The surface covered by this nanobody was mostly β-strand, with aromatic and aliphatic side chains alongside a few acidic loop residues. It belonged to a C-type lysozyme inhibitor domain-containing protein from Comamonadaceae.

Target sequence: MKALAAAALALACTAGAVTTAHAALRQVQLVCDAVYMPARTSWNRVVDIGYDDKRVRSVSIDGVPVYTFAIAQTVIMTALDNERIQIDTASQTWTSDFRGQATGQGRCERATP

Starting nanobody: QVQLVESGGGLVQAGGSLRLSCAVSGRTFSDLNFGWFRQAPGKEREFVAGITRILGRTYVADSAKGRFTISRDNAKNSVYLQMDSLKPEDTALYYCAASSWLLLPPPLLGLFVDYWGQGTQVTVSS

Folding the sequences together gives this model.
């Protein structure tokens, strides 16, 4: 909960997706160009974030809802299947780890409406 | 027990086309990611193409991009590799591979393969 407001503020204020101050849930999509080592291959990761003025309400990765996630200030932390994932919404970065066998790192861009 | 059985290999002239098939049994087909790998004599097995279980997103290795297309048919429990504009360099034993991981990027499939097929030979003559 404590990181909720920071993540929501970073996305809502900087993303420019908010056209009016509503109580309604807002959405933002990040496209993260992750490069996986040691294979040195790229794969785009799509992150959908639902939020309001108080907190992040939903996170989906590549179209799959993530029901368990934590927020530490501006960082969304989660694990899905065999990948531990961190998305820093302030620095707009993706980092991830497939149990030490592959690591992903890349920059995220807000998807243009 | 899961079985992956490849077919469709053979001898073809350069510039020709082949379609490889991988028939899958012994596990729910829709729960699997699939890929095609190939191994030429004296070389390491290399990734060719992959298709995810979620949304069916595809990735084709640079050496085959624009020439090969991977697809899946849930009704037939089969994965296909359409190979067009074949070159002698494509000569190899082609393997079907599968993984049950939910969100596995296709280029990483080789690290987390649960099931391998026995392979089908593709020979491209000049």
């Amino acid at each position: 909960m404590k990181a909720l407001a920071a993540a929501a503020l970073a996305l809502a204020c900087t993303a420019g997706a908010v056209t009016t101050a509503h109580a309604a849930l807002r959405q933002v999509q990040l496209v993260c160009d992750a490069v996986y080592m040691p294979a040195r291959t790229s794969w785009n990761r799509v992150v959908d974030i639902g939020y309001d003025d108080k907190r992040v309400r939903s996170v989906s990765i590549d179209g799959v809802p993530v029901y368990t996630f934590a927020i530490a200030q501006t960082v969304i932390m989660t694990a899905l299947d065999n990948e531990r994932i961190q998305i820093d919404t302030a620095s707009q970065t993706w980092t991830s780890d497939f149990r030490g066998q592959a690591t992903g790192q890349g920059r995220c861009e807000r998807a243009t409406p | 027990q899961v079985q992956l059985v490849e077919s469709g290999g053979g001898l073809v002239q350069a510039g020709g086309s082949l379609r490889l098939s991988c028939a899958v049994s012994g596990r729910t087909f829709s729960d699997l990611n699939f890929g095609w790998f190939r191994q030429a004599p004296g070389k390491e097995r290399e990734f060719v193409a992959g298709i995810t279980r979620i949304l069916g997103r595809t990735y084709v290795a640079d050496s085959a991009k624009g020439r090969f297309t991977i697809s899946r048919d849930n009704a037939k429990n089969s994965v296909y590799l359409q190979m067009d504009s074949l070159k002698p360099e494509d000569t190899a034993l082609y393997y079907c591979a599968a993984s049950s991981w939910l969100l596995l990027p296709p280029p990483l499939l080789g690290l987390f393969v649960d099931y391998w097929g026995q392979g089908t030979q593709v020979t491209v003559s000049s």

Residues were numbered sequentially along each chain, without an antibody numbering scheme. Every structure and every effect on binding came from computation rather than experiment.

At the start, the binder's CDR3 lay across the target's Y36, W43, L80 and F98, while CDR2 met W43, D62 and V64. Each substitution was made in the binder's best version so far, the working design, and compared with it.

## L108M

Introducing L108M brought a predicted decline in binding. This CDR3 leucine had rested against the target's Y36, F98 and A102, whereas the methionine design could not be placed reliably. Both side chains are hydrophobic, so the site may have preferred leucine's compact, branched shape.

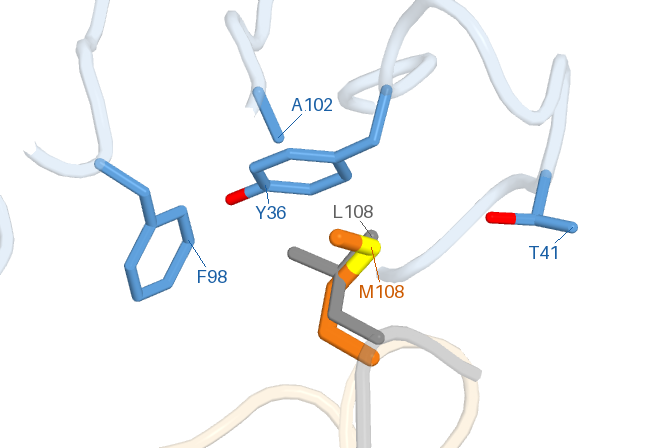
L108M near the target's Y36, F98 and A102, with the old side chain gray, the new one orange and target residues blue. Throughout, dashed lines are the polar contacts of just the one model drawn; the text counts only contacts that most of the models share.

## P105A

With P105A, predicted binding came out weaker than for the working design. The CDR3 proline had nestled against three target aromatics, Y36, W43 and F98. With alanine, the binding geometry was uncertain. Removing the ring plausibly cost both packing surface and backbone rigidity.

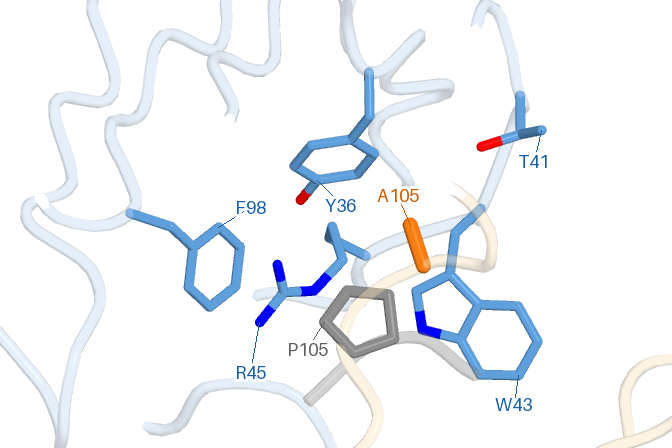
P105A laid onto the earlier design's pose, near the target's Y36, W43 and F98.

## P107Y

For P107Y, the predicted outcome was a loss of affinity. This CDR3 proline had touched just T41 on the target, and no dependable pose emerged with tyrosine. Perhaps proline helped shape the loop, or the larger ring lacked room.

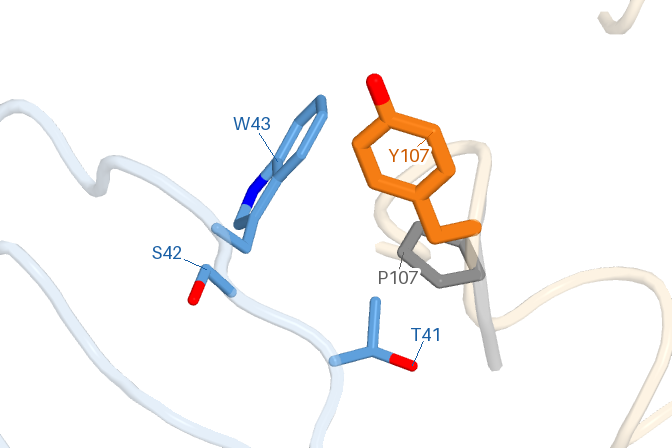
P107Y beside the target's T41, S42 and W43.

## P105V

With P105V, the prediction was that the binder might well hold the target less avidly. Valine offered about as much hydrocarbon as proline to the target's Y36, W43 and F98, yet its placement was unresolved. Hydrophobicity alone apparently could not replace the ring.

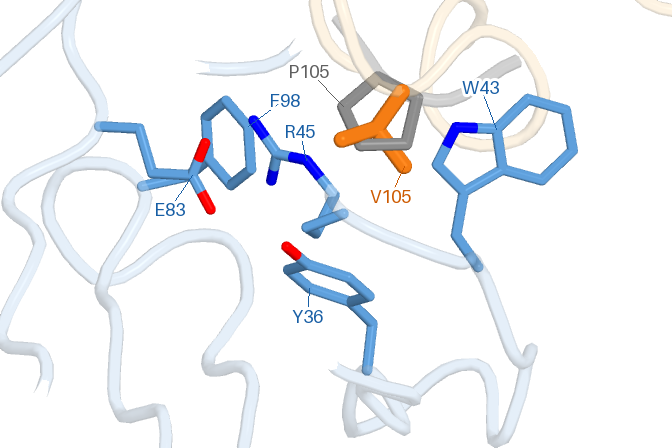
P105V among the target's Y36, W43, R45 and F98.

## P105E

P105E on the target meant a probable impairment in modelled binding. Again, no trustworthy pose was found. Glutamate removed the ring and brought a charge to an aromatic site, though the losses with alanine and valine suggested that removing the ring was enough. The starting sequence remained the working design.

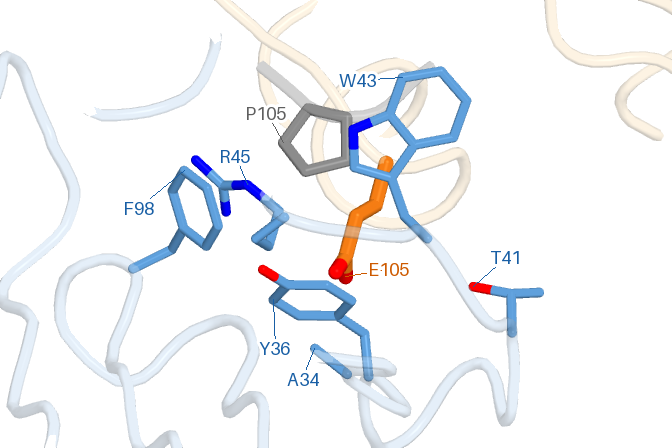
P105E laid onto the earlier design's pose, near the target's Y36, W43, R45 and F98.

## L103A

Introducing L103A brought a large improvement in predicted binding. In CDR3, the leucine had packed against the target's I61, D62, V64 and L80, with a backbone hydrogen bond to D81. Alanine gave up I61 and V64, kept the rest, and added a backbone hydrogen bond to the target's R45. The binder's P105 also came to rest on R45.

The smaller side chain probably let the loop settle where its backbone could do more, outweighing the lost hydrophobic packing. This became the working design.

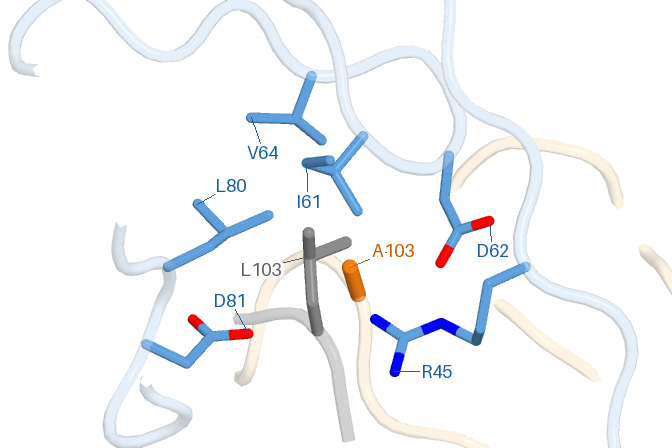
L103A with the target's R45, I61, D62, V64, L80 and D81.

## T58D

With T58D, computed binding came out weaker, and threonine was kept. Old and new residues alike only grazed the target's W43 from CDR2, so the contacts did not explain the loss.

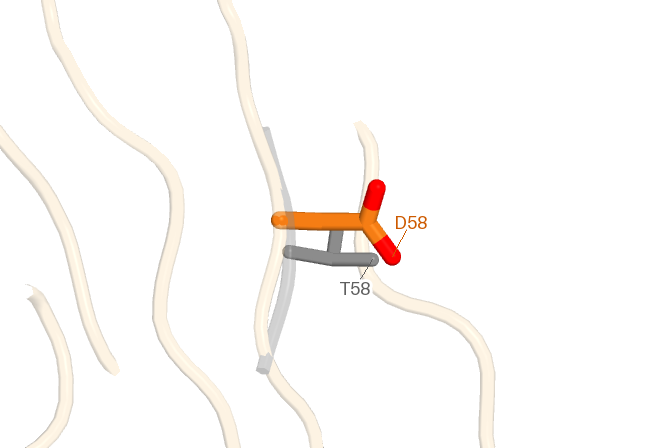
T58D, with no target residue close enough to be drawn.

## L104H

For L104H, the predicted outcome was a large loss of affinity. The CDR3 leucine had leaned on the target's F98, while the histidine design had no reliable placement. A polar ring may have suited that hydrophobic neighborhood poorly, or disturbed the loop's own shape.

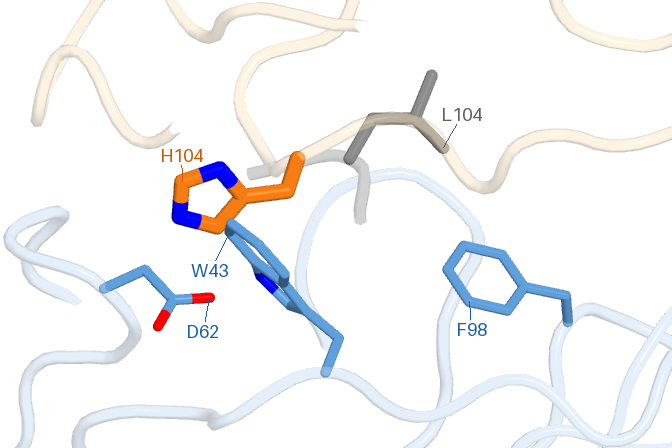
L104H laid onto the earlier design's pose, near the target's W43, D62 and F98.

## P106N

With P106N, the binder was expected to hold the target far less avidly. This CDR3 proline had lain against the target's W43, and asparagine left the pose in doubt. An amide pays to shed its water, and the tryptophan probably offered little in return.

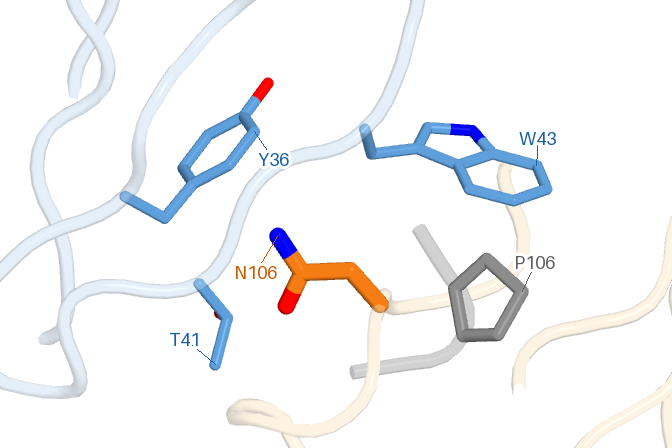
P106N laid onto the earlier design's pose, near the target's Y36, T41 and W43.

## L102V

L102V amounted to a probable impairment in predicted binding. This CDR3 leucine had reached the target's V64 and L80. Valine kept V64 and the backbone hydrogen bond to D81, but packed on D81 instead of L80, and the binder's P105 lost touch with the target's R45. The shorter side chain seemed unable to span the hydrophobic patch, and leucine stayed.

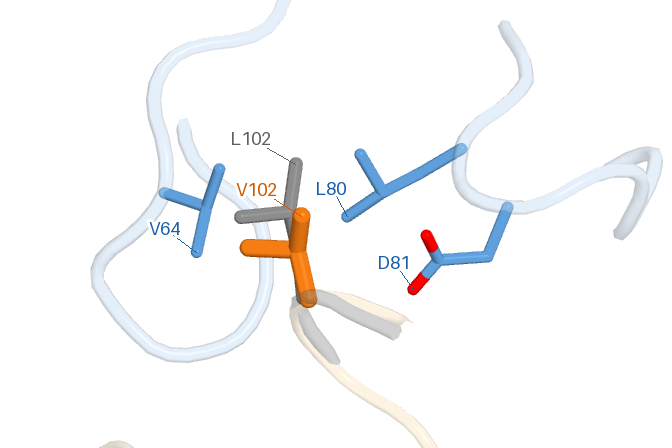
L102V beside the target's V64, L80 and D81.

## L108F

Introducing L108F brought a steep decline in predicted binding. Leucine had fitted against the target's Y36, F98 and A102, but phenylalanine yielded no convincing pose. Together with the methionine result, this suggested a site selective for shape, where even aromatic neighbors did not make another ring welcome.

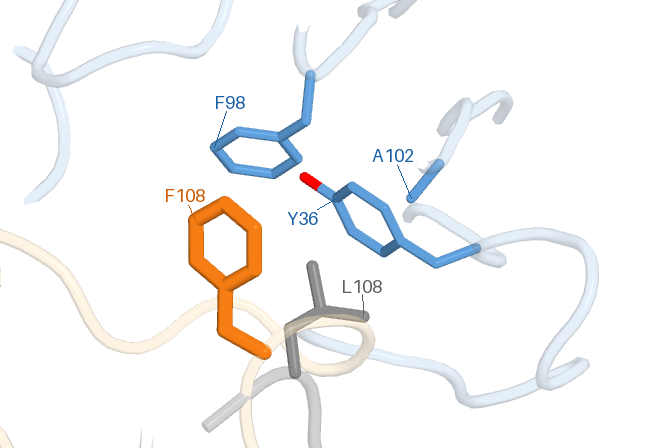
L108F among the target's Y36, F98 and A102.

## P106L

With P106L, predicted binding came out stronger. Leucine packed on the target's W43 as proline had, while the binder's L104 lost its contact with the target's F98. The contacts alone did not explain the gain, though leucine may have covered the tryptophan better. Set beside asparagine, it suggested that nonpolar character mattered here more than proline's rigidity. P106L joined L103A in the working design.

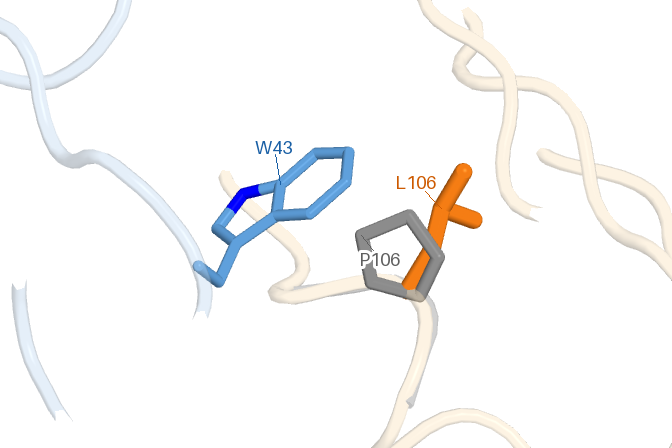
P106L beside the target's W43.

## F112E

For F112E, the predicted outcome was a large loss of affinity. Late in CDR3, the phenylalanine had packed against the target's F98. With glutamate, the complex could not be modelled with confidence. Trading an aromatic partner for a charge likely undermined this hydrophobic contact.

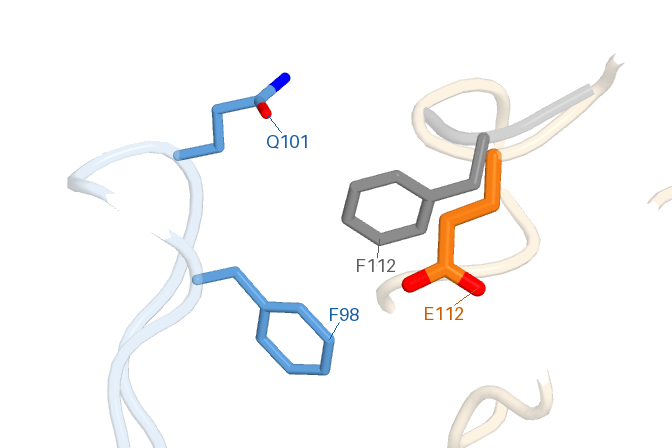
F112E laid onto the earlier design's pose, near the target's F98 and Q101.

## I54R

With I54R, the prediction was that the binder might well hold the target more avidly. By then, this CDR2 isoleucine only brushed the target's D62 and V64, and arginine made no consistent contact at all. A longer-range attraction to the acidic D62 was conceivable, but no direct interaction accounted for the gain. I54R was carried forward.

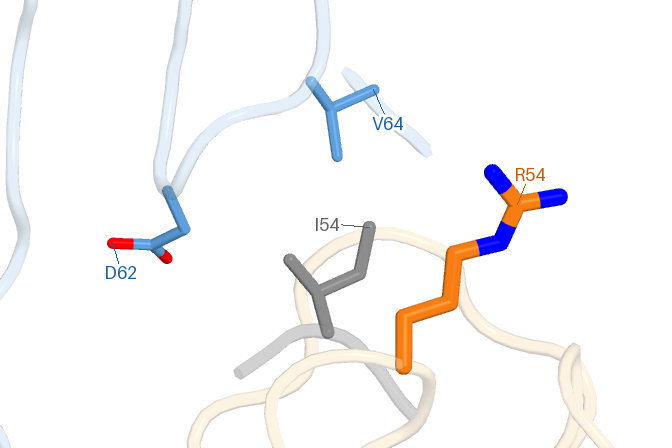
I54R near the target's D62 and V64.

## W101Y

W101Y on the target meant a probable improvement in computed binding. The CDR3 tryptophan had touched the target's D81, N82 and F98. Tyrosine kept D81 and F98 and let go of N82, while the binder's L102 regained packing against the target's L80. The smaller ring may have preserved the aromatic contact while letting its neighbor sit better. The working design took on W101Y.

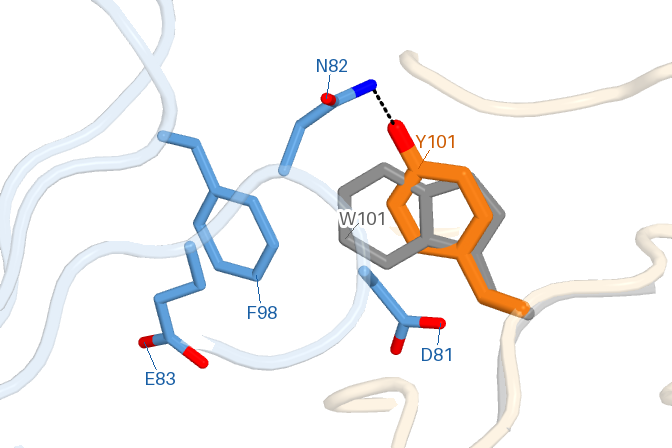
W101Y with the target's D81, N82 and F98.

## L106W

Introducing L106W brought a sharp decline in predicted binding. Like leucine, tryptophan packed on the target's W43. In the binder's CDR2, however, T52 and R57 both lost contact with W43, and R57 lost its hydrogen bond to the backbone of the target's N44. The bulky ring probably kept its own contact by pushing CDR2 away, and leucine was retained.

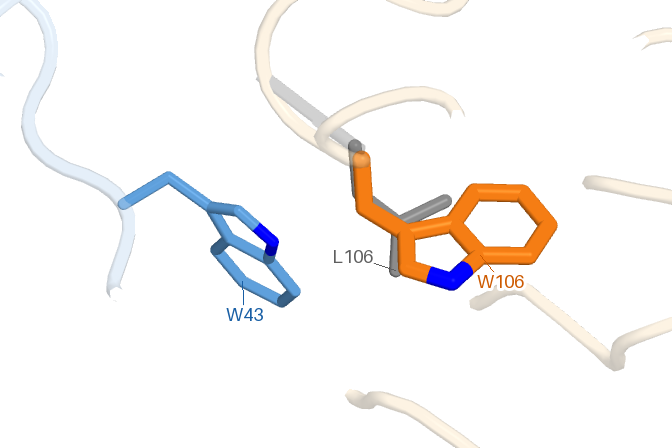
L106W beside the target's W43.

## What the predictions favored

The best design overall carried I54R, W101Y, L103A and P106L. Its predicted binding was far better than the starting nanobody's, and its interface was modelled with confidence.

Final nanobody: QVQLVESGGGLVQAGGSLRLSCAVSGRTFSDLNFGWFRQAPGKEREFVAGITRRLGRTYVADSAKGRFTISRDNAKNSVYLQMDSLKPEDTALYYCAASSYLALPLPLLGLFVDYWGQGTQVTVSS

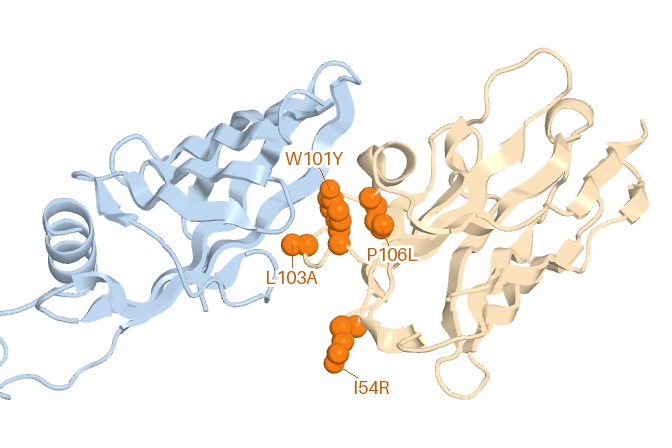
The whole final complex, with the target pale blue, the binder pale orange and the side chains that differ from the start as orange spheres.

The predictions favored close nonpolar packing around the target's W43 and F98, supported by backbone hydrogen bonds. The binder's T52, R57, Y59 and P105 through P107 gathered around W43, while its Y101, P105, L108 and F112 met F98.

Within the binder, they favored proline at 105 and 107, leucine at 102, 104 and 108, and phenylalanine at 112. Position 106 did best with a medium-sized aliphatic side chain, and 101 with the smaller of the aromatics tried. Position 103 preferred a small residue, whose backbone bonded to the target's R45 and D81. Arginine at 54 and threonine at 58 were also preferred, for unclear reasons.

The changes to avoid, by these predictions, were polar or charged groups against the target's aromatic patch, shortening the binder's L102, replacing its P105 or P107, and large rings at 106 or 108.